Side-chain substitutions in a minibinder against an SRPBCC family protein

The starting design is a helical minibinder of 78 residues, modelled against an SRPBCC family protein from a Chloroflexota bacterium. All structures and effects on binding described here come from computer prediction, and none was measured at the bench.

Target sequence: MPSAEPRRGPQREAIEGGEDLATNERSVETTASPQAAWKIWSDASTWPEWNPDVQSMTLTGPFAAGTTGTMKTKQGTRAVQLTEVVPGKSFRLETTVIPLTRFAFECKVSPGSTGKTTLSQAIVVGGPLGGLVGGMMGKQIANTFPALLQGLARSAEKSEGRG

Starting binder sequence: SSEAEILLRLFRRVMKEMAEEGKNISPKVEEYIYKILTSPNPDEVVEELAKSLSEEELKEFIMLLRMIQQMALEEEEQ

Predicted structure:
Amino acid sequence: MPSAEPRRGPQREAIEGGEDLATNERSVETTASPQAAWKIWSDASTWPEWNPDVQSMTLTGPFAAGTTGTMKTKQGTRAVQLTEVVPGKSFRLETTVIPLTRFAFECKVSPGSTGKTTLSQAIVVGGPLGGLVGGMMGKQIANTFPALLQGLARSAEKSEGRG
Amino acid sequence: SSEAEILLRLFRRVMKEMAEEGKNISPKVEEYIYKILTSPNPDEVVEELAKSLSEEELKEFIMLLRMIQQMALEEEEQ
Repeated sequence: MPSAEPRRGPQREAIEGGEDLATNERSVETTASPQAAWKIWSDASTWPEWNPDVQSMTLTGPFAAGTTGTMKTKQGTRAVQLTEVVPGKSFRLETTVIPLTRFAFECKVSPGSTGKTTLSQAIVVGGPLGGLVGGMMGKQIANTFPALLQGLARSAEKSEGRG
Repeated sequence: SSEAEILLRLFRRVMKEMAEEGKNISPKVEEYIYKILTSPNPDEVVEELAKSLSEEELKEFIMLLRMIQQMALEEEEQ
């Protein structure tokens, strides 16, 4: 466990406070293999098919750290950047929703219960306003993740033709 | 910078639209929006406002910043 996971009221803390990371993560389990889930998640062109918030997602290069892109939603176009990618396991996608912040989505494929795969996504808000904004909005944002994770899970299961 | 100038213009538009709808914004919140958008040291401004604004004022502050960003996205699509 990270060394700074305090369980307390709404007091502000350093980035290692547990509220910023643990409460802002959601996960689902799937019968799809980790490889099938990763293949779909790391293929930006598939995102509109399974992610209800995305109209299009276009990257300027491979699904790798440093690659930038454009994501279209009903509320407009956003510039995005992949800042970390561990192939087959995890990635971090950053964008701006509020001035002076960096909204970072941390997405992970990991082992689940026996025979299953866990798909998880967390929101971390950095930048000068990151602590404040993350504390105020993080749970609301995280609550949108189950729908997209379930869409990803269904798409990955379908790609294996079984479920 | 040109980025700060754009955000300040959008801030003025947001304030004008709020006034036209009869919505009141705390003068303290308005001052901190201006301060955060124009300061060369935004971390110091954040430390100050976190101690100075009430919970209600912090919600207004974030709401206004979200409106500014949303308006910026709309202009990029024009």

The binder makes most of its contacts through its fourth helix. There, Leu58, Phe61 and Ile62 rest on a target helix bearing Leu132 and Met136, while Leu65, Arg66 and Gln69 cover a target loop running from Thr96 to Pro99. From the binder's other helices, Leu7 meets the target's Pro99, Ile36 meets Leu100, Pro42 meets Pro128 and Val46 meets Leu129. Each variant is built on the working design, meaning the best so far, and is compared with it.

1. What happens with V46L and L58V, when the binder's Val46 rests on the target's Leu129 and its Leu58 on Met136? The variant is predicted to bind far more weakly and is set aside. It has no reliable modelled placement, so its contacts are unknown. Both positions remain nonpolar, which suggests a problem of shape: leucine may crowd position 46, or valine may fall short at 58.

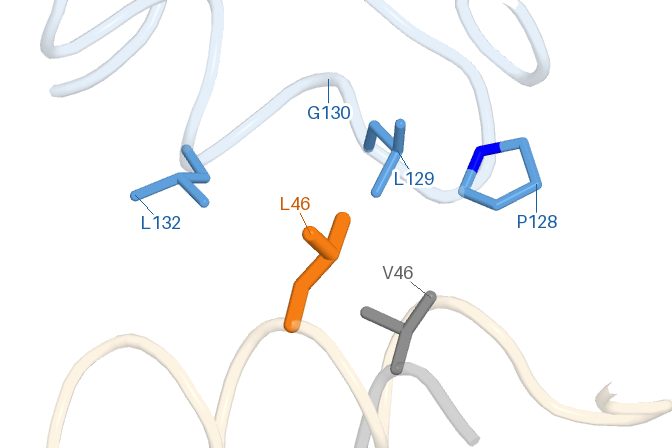
V46L near the target's Pro128, Leu129 and Leu132, with the old side chain in gray, the new one in orange and target residues in blue. Each close-up shows one of several predicted models, with close polar atoms joined by dashes; the discussion ignores those that don't recur across predictions.

2. The binder's Leu7 lies against the target's Pro99, and Phe61 against Leu132. How does the design respond to L7V with F61L? Computed binding goes down, and the starting design stays in use. The model cannot dock this variant with confidence. Both side chains shrink, so lost nonpolar packing is a plausible cause, though either substitution could be responsible.

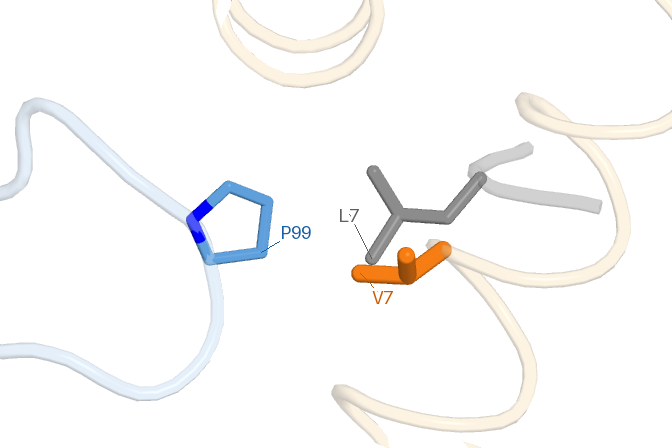
L7V beside the target's Pro99.

3. Leu65 of the binder sits on the target's Ile98 and Pro99. What does L65F do on its own? It is predicted to be severely damaging and is not kept. No dependable bound arrangement emerges. Phenylalanine is hydrophobic like leucine, but its broad, rigid ring probably fits poorly against this loop.

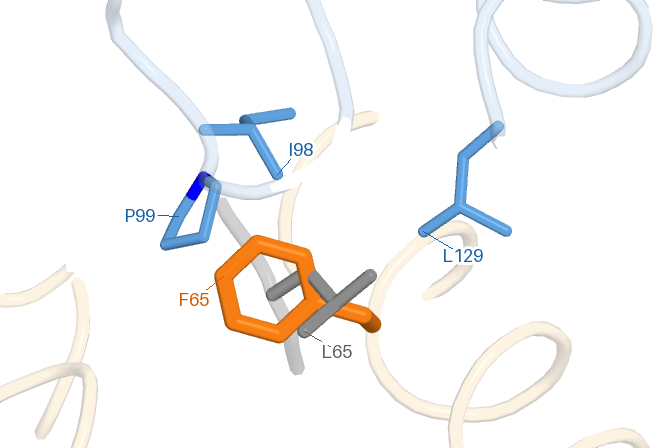
L65F with the target's Ile98, Pro99 and Leu129.

4. What follows from I68E and E77D, where the binder's Ile68 only grazes the target's Pro99 and Glu77 only grazes Thr77? The pair is predicted to be deleterious and is dropped. The variant's position on the target is uncertain. A charge at 68 may be unwelcome near the nonpolar proline, and aspartate favors a helix less than glutamate does, but the two effects cannot be separated.

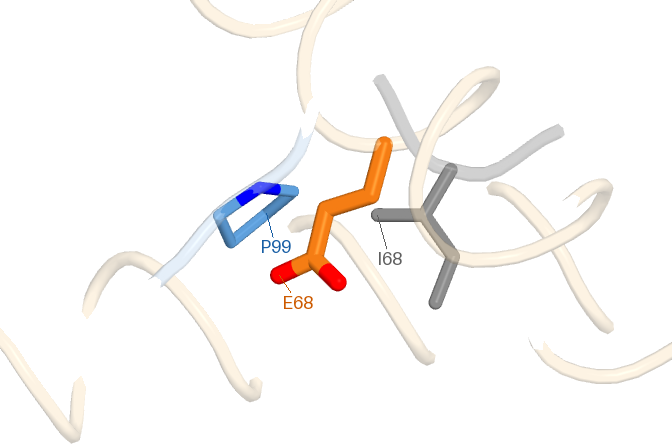
I68E beside the target's Pro99.

5. The binder's Leu73 makes only light contact with Thr77 and Arg78 on a target strand. What is the effect of L73M? The variant is predicted to bind more tightly and becomes the working design. Met73 settles against Thr77, Arg78 and Ala79, and the binder's Glu77 now rests on the target's Thr77 too. Methionine's longer, unbranched chain seems to reach a surface that leucine could only skim. As the sole substitution, it can take the credit.

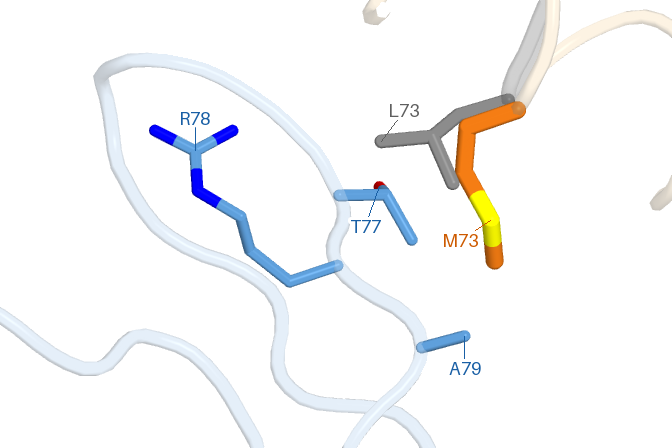
L73M by the target's Thr77, Arg78 and Ala79, with the two designs superimposed.

6. How do L65M and E77Y fare, given that the binder's Leu65 covers the target's Ile98 and Pro99 and Glu77 now leans on Thr77? Computed binding goes up, and both substitutions enter the working design. Met65 keeps Pro99 but no longer bears on Ile98, while Tyr77 just brushes the target's Thr70 and Ala79. These sparser contacts do not explain the gain. Flexible methionine may adapt to the loop where phenylalanine could not, although the benefit could equally come from Tyr77.

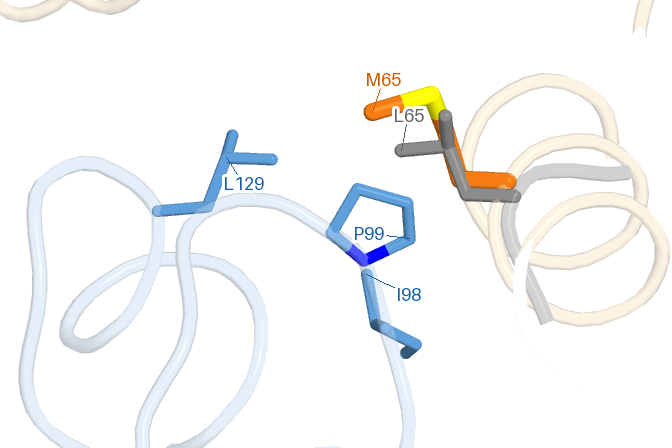
L65M with the target's Ile98, Pro99 and Leu129.

7. In the working design, Ile36 nestles against the target's Leu100 and Leu129, and Gln70 skims the target from Gln75 to Arg78. What comes of I36F with Q70N? Computed binding falls sharply, so neither is retained. The model finds no convincing placement. An aromatic ring may be too bulky beside those leucines, while asparagine shortens the reach of position 70 and is less suited to a helix.

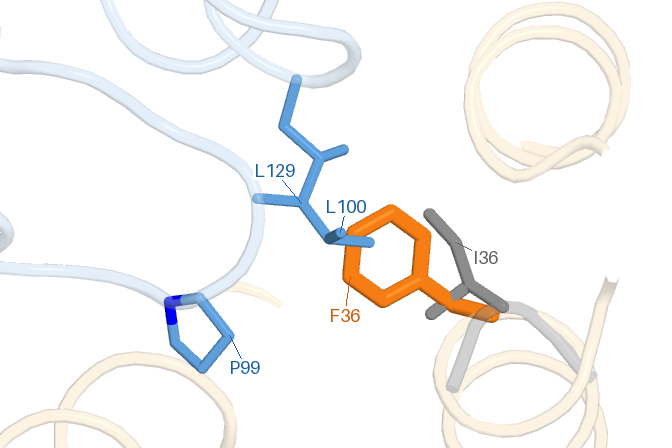
I36F near the target's Pro99, Leu100 and Leu129, with the two designs superimposed.

8. What about I36L and M65Q, which alter the binder's contact with the target's Leu100 and Leu129 and its contact with Pro99, respectively? The combination is predicted to be strongly deleterious and is discarded. Its binding mode is unresolved. Glutamine resembles methionine in length but would bring a polar amide to a nonpolar patch. Leucine has the size of isoleucine but branches at a different carbon, which may also matter.

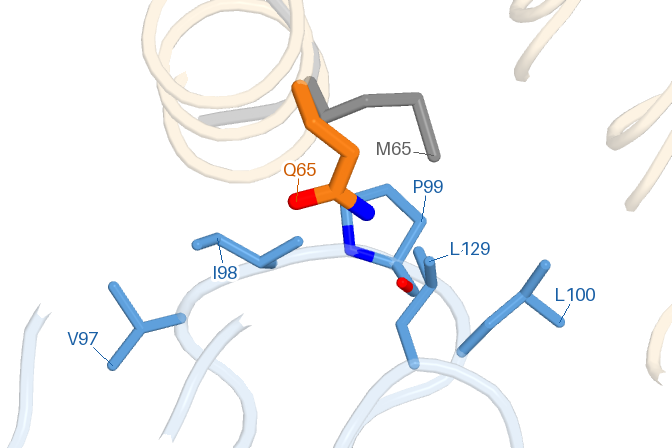
M65Q with the target's Val97 to Leu100 and Leu129, with the two designs superimposed.

9. The binder's Ile62 presses on the target's Met136, and Tyr77 lightly touches Thr70 and Ala79. Where do I62M and Y77I lead? This variant is predicted to bind more weakly, leaving the working design unchanged. Met62 spreads over the target's Ile98, Val133, Met136 and Met137, while Ile77 only brushes Thr77. Wider contact thus does not guarantee a better prediction. Methionine may pay for its flexibility here, or isoleucine may serve the helix end less well than tyrosine.

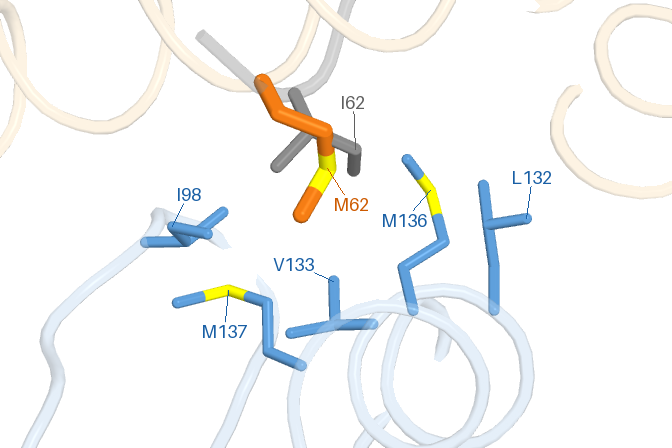
I62M among the target's Ile98, Val133, Met136 and Met137.

10. What is the result of L58F and Q70L, with the binder's Leu58 now lying on the target's Leu132 and Met136 and Gln70 skimming Gln75 to Arg78? Computed binding goes down, and the pair is not carried forward. Phe58 meets the same partners as leucine did, so its bulk reaches nothing new. Leu70 still grazes Gln75 and Gly76 but loses Thr77 and Arg78. That fairly polar stretch may prefer glutamine's long polar chain, though neither variant at position 70 tests this alone.

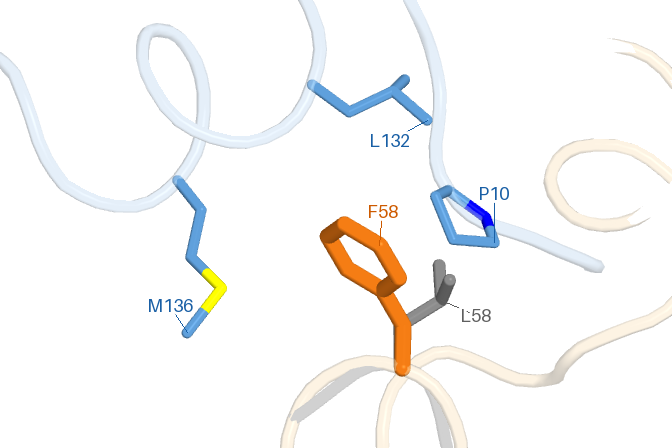
L58F near the target's Leu132 and Met136, with the two designs superimposed.

11. Glu55 of the binder has no consistent contact with the target, while Leu58 lies on Leu132 and Met136. What do E55F and L58K do together? They are predicted to be advantageous, and both join the working design. Phe55 lands on the target's Met136, Lys58 keeps Leu132 and Met136, and the binder's Ile62 adds Val133. Aromatic rings pair well with methionine, and lysine can pack with its hydrocarbon stem while its charged tip stays in water. The new ring contact is a likely contributor, but neither substitution is tried alone.

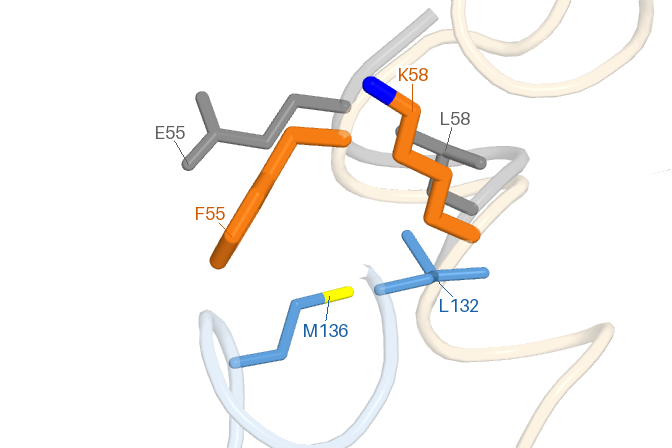
E55F and L58K by the target's Leu132 and Met136.

12. How does the design take V46I and I62E, when its Val46 sits on the target's Leu129 and Ile62 on Val133 and Met136? The pair is predicted to be highly damaging and is left behind. No trustworthy complex is obtained. Burying glutamate against a nonpolar helix would be costly and is the likelier cause. Still, this variant and the earlier one with leucine both enlarge position 46, so space there may be tight.

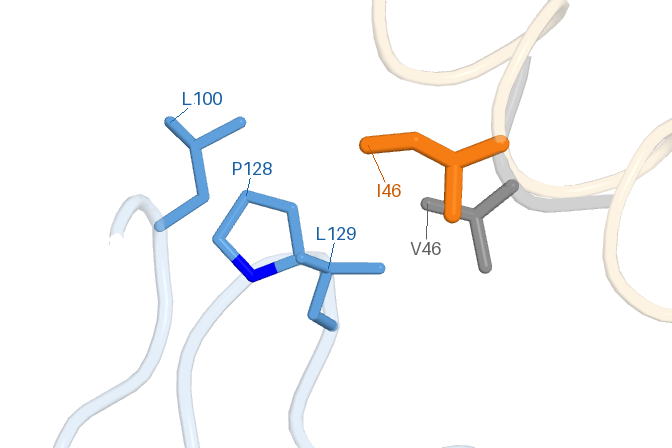
V46I near the target's Leu100, Pro128 and Leu129, with the two designs superimposed.

13. What does I36H alone do to the binder, whose Ile36 lies against the target's Leu100 and Leu129? The variant is predicted to bind much more weakly, and isoleucine stays. The model cannot settle on a bound position. Histidine's flat, polar ring is probably a poor partner for the leucines. Since the variants with phenylalanine and leucine also fared badly, both the shape and the nonpolar character of isoleucine may count, though only histidine is tested by itself.

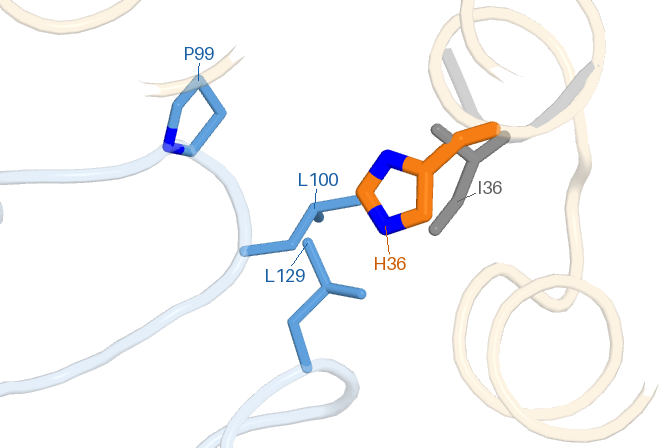
I36H near the target's Pro99, Leu100 and Leu129, with the two designs superimposed.

14. Asp43, in the binder's third helix, makes glancing contact with the target's Pro128. What is the effect of D43H? It is predicted to be neutral, and the working design keeps aspartate. His43 does lie more fully against Pro128, but the extra contact brings no clear gain. This position probably sits at the rim of the interface, where either side chain can remain partly in water.

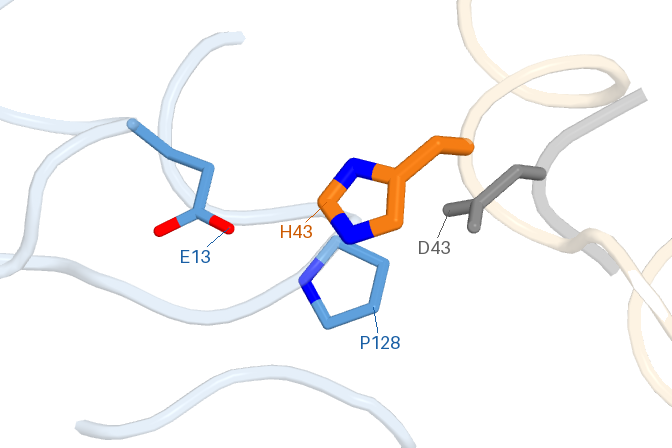
D43H with the target's Glu13 and Pro128.

15. The binder's Ile62 bears on the target's Val133 and Met136, and Met73 on Thr77, Arg78 and Ala79. What happens with I62S and M73I? Computed binding drops steeply, and neither is adopted. The variant cannot be placed with any certainty. Small, polar serine would leave the target helix poorly covered, and isoleucine probably lacks methionine's reach to the strand. Either loss might be enough.

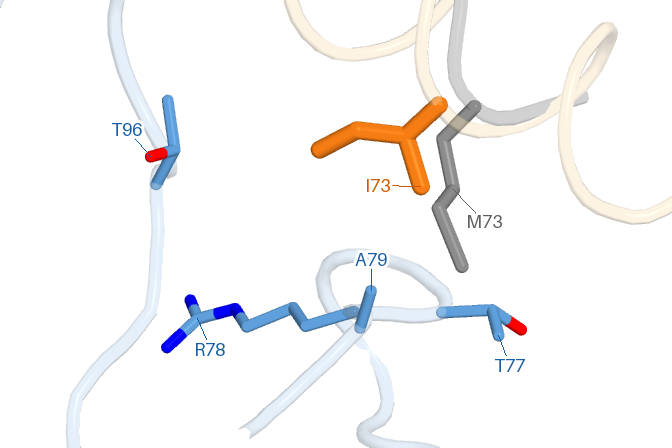
M73I near the target's Thr77, Arg78, Ala79 and Thr96, with the two designs superimposed.

The best design overall is variant 11, which carries E55F, L58K, L65M, L73M and E77Y. It is predicted to bind far more tightly than the starting design, and its interface is modelled with confidence.

Final binder sequence: SSEAEILLRLFRRVMKEMAEEGKNISPKVEEYIYKILTSPNPDEVVEELAKSLSFEEKKEFIMLMRMIQQMAMEEEYQ

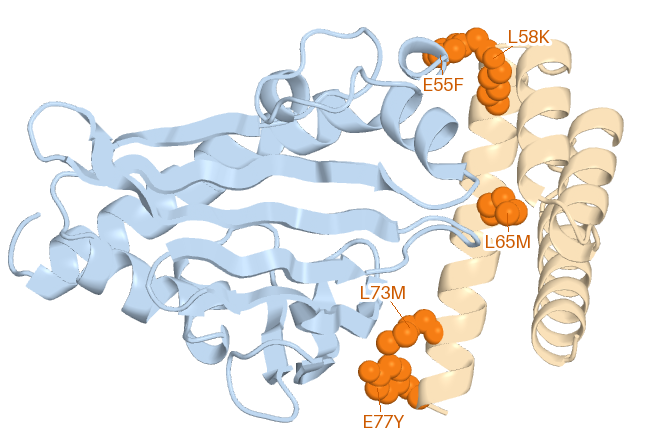
The whole final complex, with the target in pale blue, the binder in pale orange and side chains that differ from the start as orange spheres.

On this target, the predictions favor closely fitted, mostly nonpolar packing. Against the target helix from Leu129 to Met136, they favor the binder's Phe55, Lys58, Phe61 and Ile62: aromatic rings, a long hydrocarbon stem and a branched nonpolar chain, with Lys59 also lying on Met136. Around the target's Leu100, Pro128 and Leu129, they favor keeping the compact Ile36, Pro42 and Val46. Slender methionine suits position 65, on the target's Pro99, and position 73, on the strand from Thr77 to Ala79, the latter being the only gain traced to a single substitution. The binder's Gln69 and Arg66 complete the cover of the target loop, although Arg66 lies near the like charge of the target's Arg78, a possible drawback that no variant tests.

The predictions most directly disfavor histidine at 36 and phenylalanine at 65. Paired substitutions also caution against polar or charged groups at 62, 65 and 68, larger side chains at 46, smaller ones at 7 and 61, and replacing Gln70. Added contact is not enough in itself, since the predictions seem to reward side chains whose shape and polarity match the patch they cover.